Nanobody recognition of a PqqD family protein

A phenylalanine projects from a helix of a PqqD family protein from the Bacillus cereus group, amid aliphatic side chains and glutamates and close to a short stretch of strand. This surface is the target of a 113-residue nanobody. All structures and outcomes here are computed, and none is measured.

Target sequence: METKYIKNKDVIFTKIESEAVLLDGKGGTYFGLDDVGTFIWNKIEEEMNFNQILEQMLNEYQIEPDSVKQVRVEVTNFIEELERKSLVHRVENND

Starting nanobody: QVQLQESGGGLVQPGGSLRLSCAASGTFSRFGKLGWYRQAPGKERELVASINLLGRTNYAESVEGRFTISRDNVKNTLYLQMNSLKPEDTAMYYCRDGPDGSWGQGTQVTVSS

Predicted complex (target, then binder):
């Protein structure tokens, strides 16, 4: 899956140790990220596609093979919620 | 906005068990930790247990081995199983959905010797 997500221009990211806060510049609302969410956000800023992000997570967190399906679901749900909150947007990828 | 309702508190003798529930009116946030907090009279609210986006858990040292956090994504419910309760566990217990989530009303746990 080559789907790519790009952060929206008006989102401000502030890292606090291993966690972070995202500020929606339009509404003045902020969203907290835990350490896992912050890791994923950093990979989105590096413009990795979904499969690349998942591979980074499997390695970083040493995910057991029988947990990979559940991790994929959780990562998908997280990124789709970021999109629903207008913090990222999807870019089509034909590769 | 998710609305949270804690339940399952009560009066219990030392060594007893309680199971707290936190029901959400919608999907829990994916941005932050799901967690249980507690506040004893005259003390600051403290984190008791959390579960992150990957399902990994973290516990305050004072409850390690006695409390278990879990969640049910189908029922949108967060649980705290509390075993071997001590008078020091007496507090109002709150659930929270992420660091930017609102607090629930809380549920009182009283462990009386």
């Amino acid at each position: 899956m080559e789907t790519k997500y790009i952060k929206n221009k008006d989102v401000i990211f502030t890292k606090i140790e291993s966690e972070a806060v995202l500020l929606d510049g339009k509404g003045g609302t902020y969203f907290g990220l835990d350490d896992v969410g912050t890791f994923i956000w950093n990979k989105i800023e590096e413009e990795m596609n979904f499969n690349q992000i998942l591979e980074q997570m499997l390695n970083e967190y040493q995910i057991e093979p029988d947990s990979v399906k559940q991790v994929r679901v959780e990562v998908t749900n997280f990124i789709e919620e970021l999109e629903r909150k207008s913090l990222v947007h999807r870019v089509e990828n034909n590769d | 906005q998710v609305q949270l309702q804690e339940s399952g508190g009560g009066l219990v003798q030392p060594g007893g068990s309680l199971r707290l529930s936190c029901a959400a009116s919608g999907t829990f946030s994916r941005f932050g930790k799901l967690g249980w907090y507690r506040q004893a009279p005259g003390k600051e609210r403290e984190l008791v247990a959390s579960i992150n986006l990957l399902g990994r858990t973290n516990y305050a040292e004072s409850v390690e081995g006695r409390f278990t956090i879990s969640r049910d994504n189908v029922k949108n419910t967060l649980y705290l199983q509390m075993n071997s309760l001590k008078p020091e566990d007496t507090a109002m217990y709150y659930c929270r959905d992420g660091p930017d989530g609102s607090w629930g009303q809380g549920t009182q746990v009283t462990v009386s010797s």

Numbering runs sequentially along each chain and follows no antibody scheme. The helical phenylalanine is target Phe78, which meets binder Arg30 and Phe31 of CDR1 and Leu53 of CDR2. Each variant is compared with the parent, the best design up to that point, initially the starting nanobody.

K33V+D100R is predicted to be strongly harmful. In the parent, CDR1 Lys33 forms a salt bridge with target Glu19 and rests against Asp34, while CDR3 Asp100 only grazes the target strand from Tyr30 to Gly32. Valine cannot keep the bridge, and arginine reverses a peripheral charge. The variant has no reliable docking geometry, and the two effects cannot be separated.

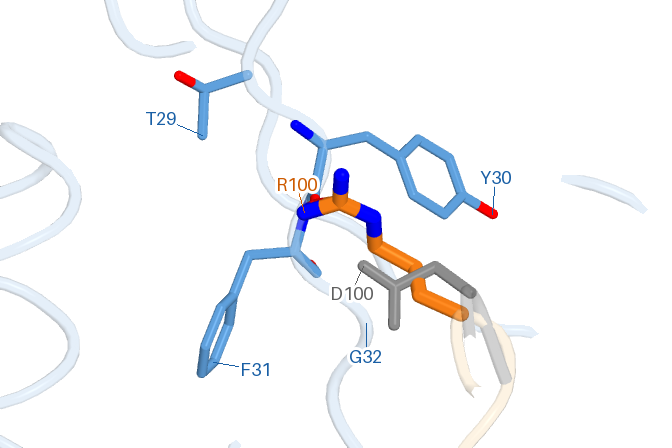
D100R beside target Tyr30, Phe31 and Gly32, with the old side chain gray, the new one orange and target residues blue. Only one of the repeated predictions is pictured each time, with dashes for its possible hydrogen bonds; the text follows the consensus of the predictions, so the two can differ.

R30L+F31Q is predicted to be deleterious. Binder Arg30 pairs with target Glu74 and lies against Asn77 and Phe78. Binder Phe31 sits among target Phe31, Leu33, Phe78, Glu81, Leu82, Lys85 and Leu87, and its backbone hydrogen-bonds to that of Asp34. Removing the charge while putting an amide in largely greasy surroundings plausibly costs both kinds of interaction.

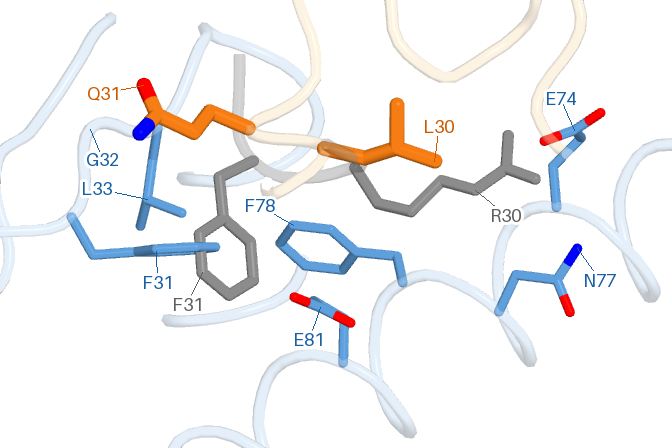
R30L+F31Q near target Leu33, Glu74, Phe78 and Glu81.

The variant F31I+K33R is predicted to be harmful. Its chemistry is conservative, since position 31 stays hydrophobic and position 33 could still pair with target Glu19, yet no dependable pose emerges. Branched isoleucine may be a poor replacement for a flat ring, or the larger arginine may fit badly.

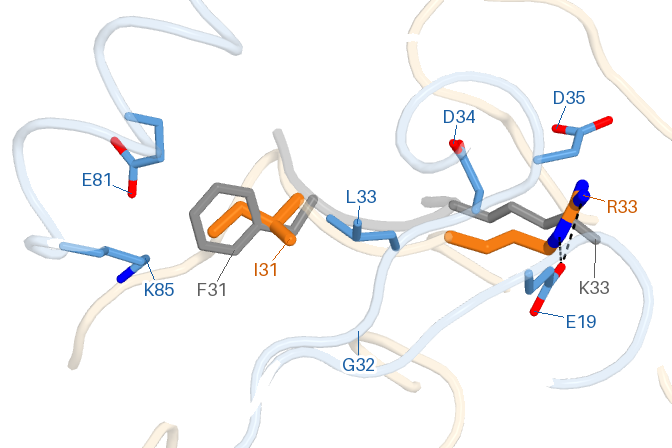
F31I+K33R near target Glu19, Leu33, Asp34 and Glu81.

For R30S+R56N, the predicted effect is deleterious. Serine cannot reproduce the salt bridge to target Glu74, and asparagine is probably too short to copy CDR2 Arg56, which leans on target Tyr61 and hydrogen-bonds to its backbone. The binder also gives up positive charge facing an acidic surface.

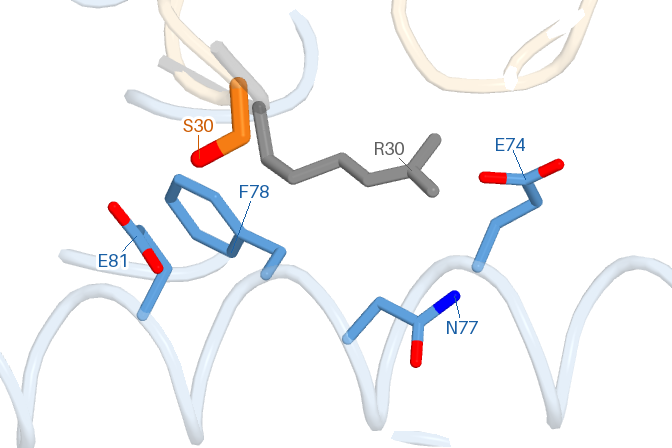
R30S beside target Glu74, Asn77, Phe78 and Glu81.

F31I+L53F is predicted to be very harmful. In the parent, binder Leu53 contacts target Val36, Glu74 and Phe78, sharing the last with binder Phe31. The variant reshapes both neighbours together and cannot be placed with confidence, so neither substitution can be judged alone.

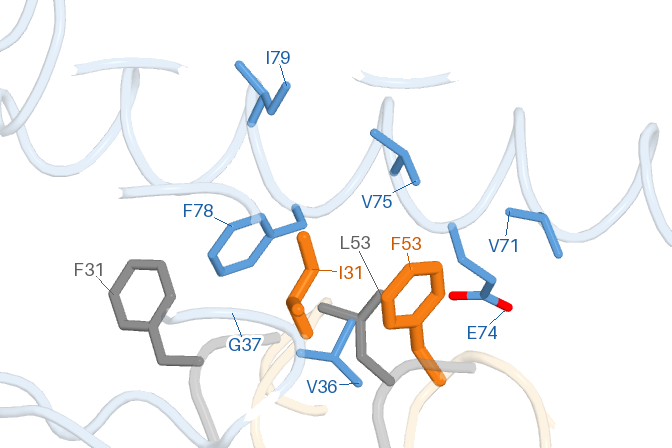
F31I+L53F near target Val36, Glu74 and Phe78, with the designs superposed.

R30L+N52Y is predicted to be strongly deleterious. Leucine forfeits the ion pair with target Glu74, while tyrosine puts a large ring where the compact Asn52 of CDR2 touches target Val36. Crowding may compound the loss of charge.

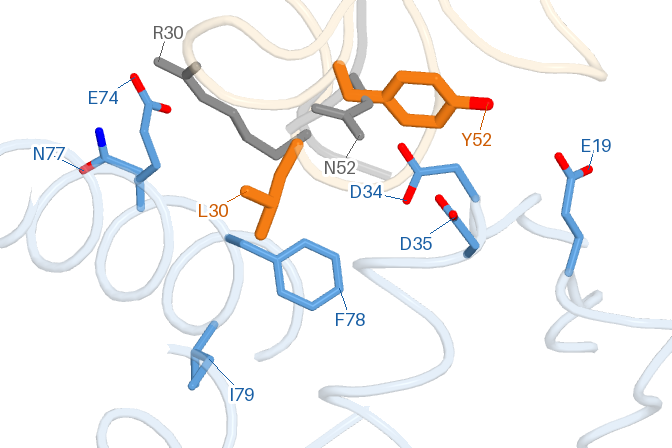
R30L+N52Y near target Asp34, Asp35, Glu74 and Phe78, with the designs superposed.

The pair G32A+D100N is predicted to be harmful. Binder Gly32 merely brushes target Gly32 and Asp34, and binder Asp100 is similarly marginal, so the contacts do not explain the result. CDR1 may need the backbone freedom of glycine.

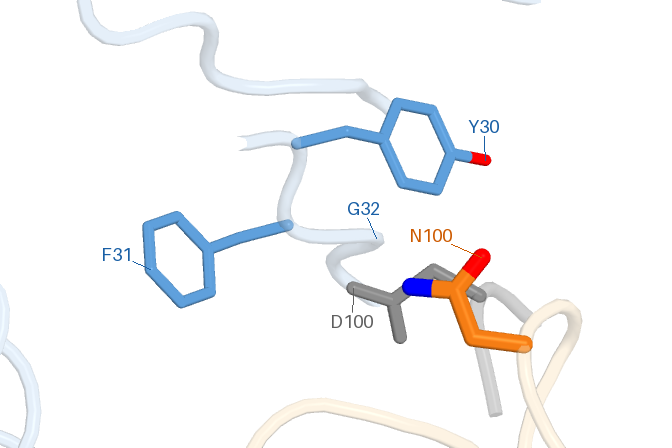
D100N beside target Tyr30, Phe31 and Gly32.

G32P alone is predicted to be deleterious. There is little direct contact to lose, but proline restricts the backbone immediately after binder Phe31, whose main chain bonds to target Asp34. Together with the alanine variant, this suggests that binder Gly32 matters for the shape of the loop.

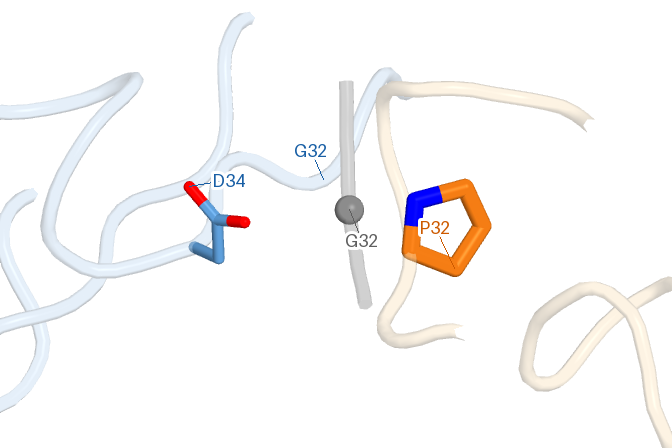
G32P beside target Gly32 and Asp34.

With F31L+N52Y, the prediction is a harmful change. Leucine offers target Leu33 and Phe78 less surface than the aromatic ring does, and tyrosine again adds bulk beside target Val36. Either could account for the uncertain docking.

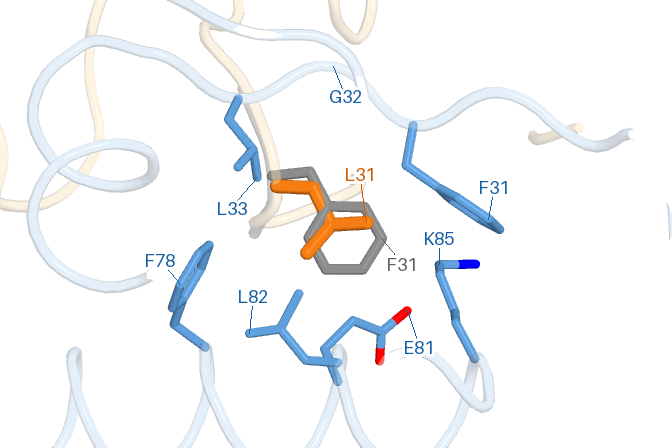
F31L among target Phe31, Leu33, Phe78 and Leu82.

F31Y+L54G is predicted to be highly deleterious. CDR2 Leu54 occupies a hydrophobic patch formed by target Val36, Met57, Tyr61 and Val71, which glycine would leave uncovered. Tyrosine keeps the ring at binder position 31 but adds a hydroxyl that may be costly to bury.

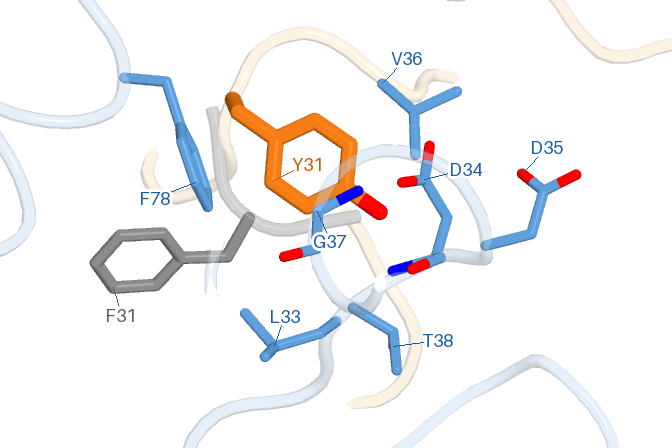
F31Y near target Leu33, Asp34, Val36 and Phe78, with the designs superposed.

L53I+L54F is predicted to be harmful. Both CDR2 residues remain hydrophobic, and the variant yields no trustworthy contacts to explain the loss. Isoleucine branches close to the backbone and might sit awkwardly against target Val36 and Phe78, or the new ring might not fit in this context.

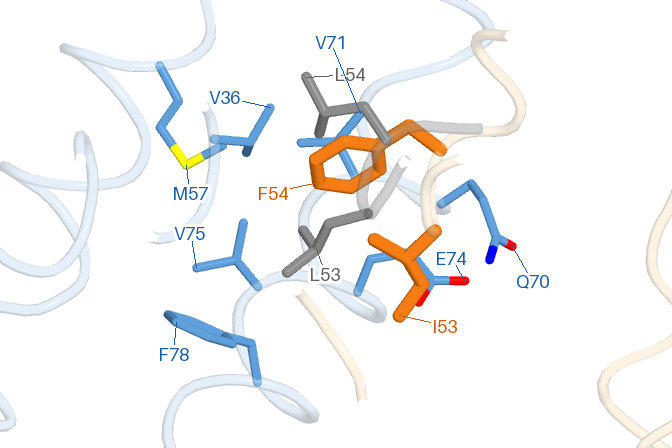
L53I+L54F near target Val36, Met57, Val71 and Phe78, with the designs superposed.

The combination F31L+L54W is predicted to be very harmful. It shrinks the side chain next to target Phe78 and greatly enlarges the one next to Val36 and Val71. Lost packing at one site and crowding at the other are both possible.

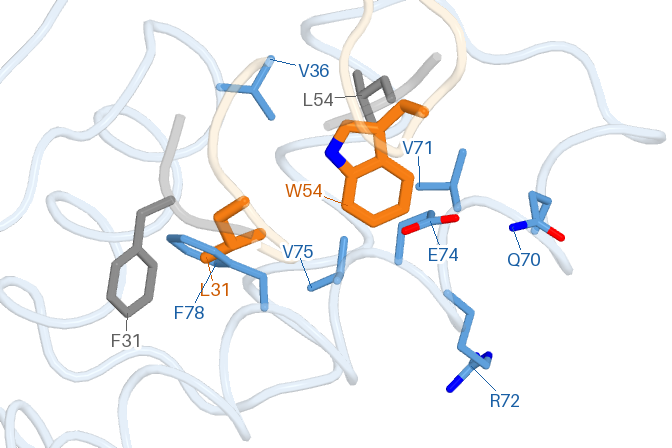
F31L+L54W near target Val36, Val71 and Phe78, with the designs superposed.

K33P+L54F is predicted to be beneficial, and becomes the parent. Binder Pro33 gives up the lysine's salt bridge and instead nestles against target Glu19, Gly32 and Leu33. Binder Phe54 keeps the leucine's partners and also reaches target Ile63. The pose shifts as well: binder Phe31 leaves target Phe31 and Glu81 and gains Val36, Ile40 and Glu74, while binder Arg30 loses touch with Phe78.

Proline may brace CDR1 in a shape that lets its aromatic ring settle between the helices. The credit belongs to the pair, however, since L54F is also part of the harmful L53I+L54F. The bridge from Lys33 is evidently dispensable in this setting.

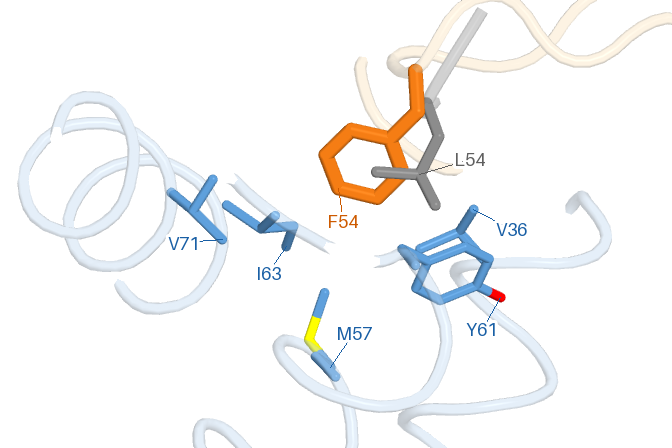
L54F among target Val36, Met57, Tyr61, Ile63 and Val71, with the designs superposed.

On this parent, P33Y is predicted to be strongly harmful. Tyrosine replaces a compact ring lying close to target Glu19, Gly32 and Leu33 with a much larger one, and releases the backbone constraint. Either change could unsettle the new pose.

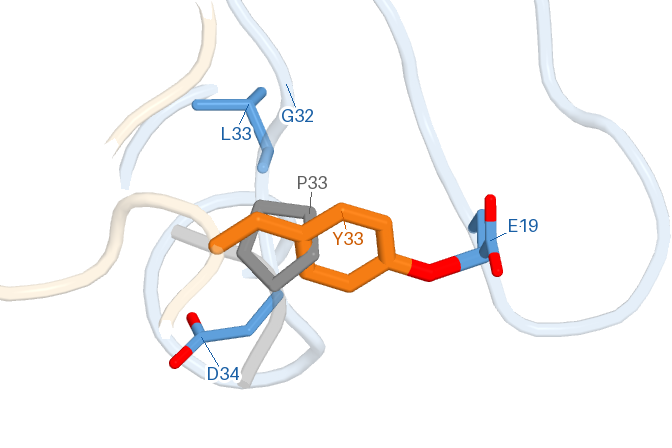
P33Y beside target Glu19, Gly32, Leu33 and Asp34.

P33E is predicted to be highly deleterious. It removes the same constraint and brings a carboxylate near target Glu19 and Asp34, where repulsion is likely. Size and charge alone do not explain this position, because the variants with valine and arginine also fare poorly, albeit alongside other substitutions.

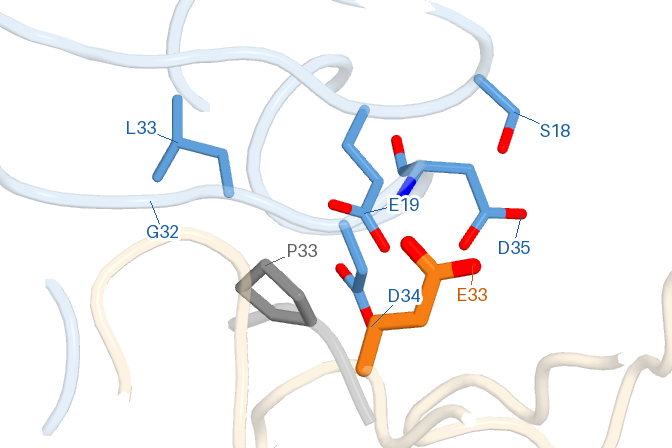
P33E near target Glu19, Leu33 and Asp34, with the designs superposed.

The single substitution F54G is predicted to be very harmful. It strips away the ring that covers target Val36, Met57, Tyr61, Ile63 and Val71, and no credible pose remains. Filling this hydrophobic patch appears central to the interface, although glycine may also loosen CDR2.

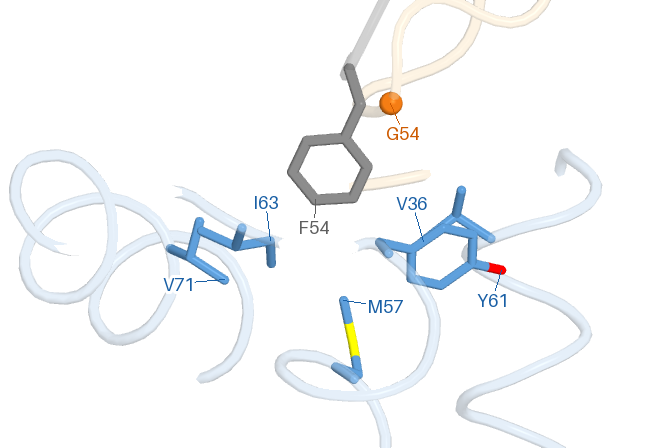
F54G among target Val36, Met57, Tyr61, Ile63 and Val71.

L53F is predicted to be helpful and is carried forward. In the shifted pose, binder Leu53 contacts only target Glu74, and phenylalanine does the same, so no new partner explains the gain. The broader ring may cover the aliphatic part of the glutamate better. Its earlier poor showing comes with F31I and a different parent, which illustrates how a useful substitution can go unnoticed in a pair.

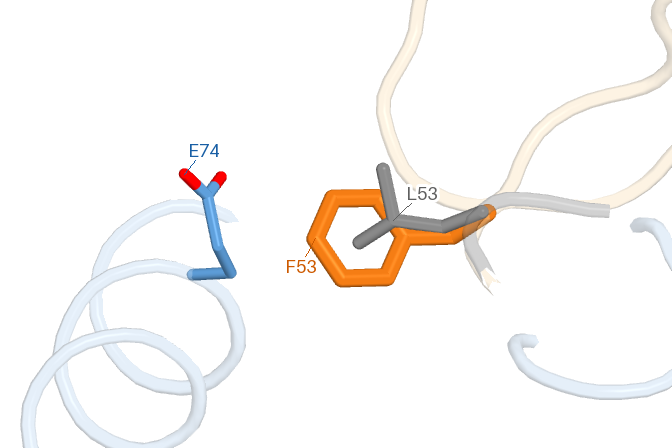
L53F beside target Glu74.

R30H+N52K is predicted to be strongly deleterious. In the parent, binder Arg30 still pairs with target Glu74, and binder Asn52 now hydrogen-bonds to Asp35 while touching Asp35 and Val36. Histidine is shorter than arginine and mostly uncharged. Lysine complements aspartate in charge but may be too long for this close contact.

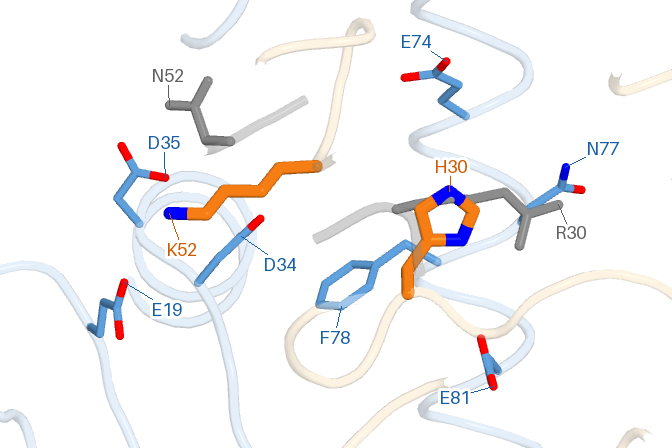
R30H+N52K near target Asp34, Asp35 and Glu74.

R96F+P99Q, both in CDR3, is predicted to be beneficial and is kept. Phe96 loses the arginine's salt bridge to target Glu19 and makes no steady target contact, and binder Tyr37 loses its hydrogen bond to the same glutamate. Gln99 retains the proline's contact with target Phe31 and its backbone hydrogen bond to Gly32. Binder Gly98 gains a backbone bond to target Gly32, and binder Pro33 now touches Asp34. Closer main-chain pairing may outweigh the lost polar contacts, though neither substitution is tested alone.

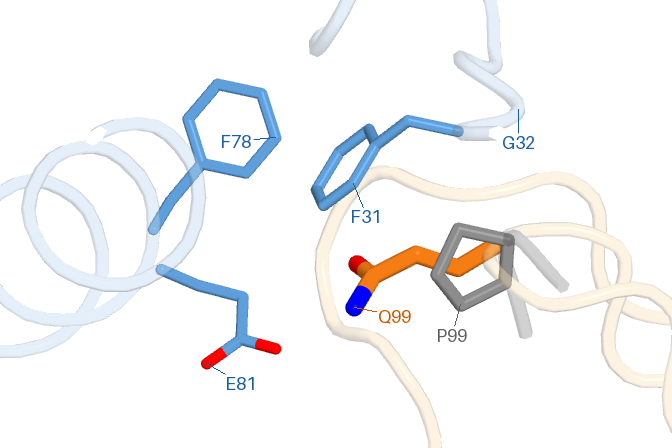
P99Q near target Phe31 and Gly32.

The best design overall carries K33P+L53F+L54F+R96F+P99Q. It is predicted to be far better than the starting nanobody, with a confidently modelled interface.

Final nanobody: QVQLQESGGGLVQPGGSLRLSCAASGTFSRFGPLGWYRQAPGKERELVASINFFGRTNYAESVEGRFTISRDNVKNTLYLQMNSLKPEDTAMYYCFDGQDGSWGQGTQVTVSS

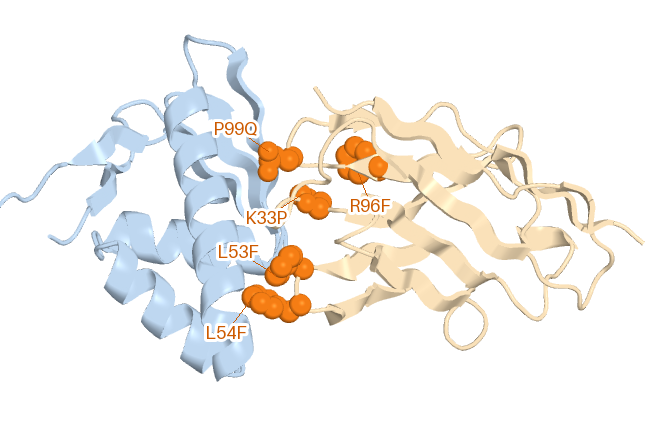
The final complex, with the target pale blue, the binder pale orange and side chains that differ from the start as orange spheres.

Against this target, the predictions favor hydrophobic anchors in CDR1 and CDR2. Binder Phe31 lies among target Val36, Ile40, Glu74, Val75 and Phe78, with a backbone bond to Asp34, and binder Phe54 covers the patch of Val36, Met57, Tyr61, Ile63 and Val71. Beside them, the preferred residues are flexible Gly32, rigid Pro33 and, in the shifted pose, aromatic Phe53. Polar support comes from binder Arg30 paired with target Glu74, from Asn52 and Arg56 engaging target Asp35, and from the main chain of Gly98 and Gln99 bonding to target Gly32. Salt bridges to target Glu19 appear optional.

The clearest things to avoid are glycine at binder position 54, proline at 32, and tyrosine or glutamate at 33. The predictions also disfavor every variant that replaces binder Arg30 or Phe31 or enlarges Asn52, although that evidence comes entirely from paired substitutions.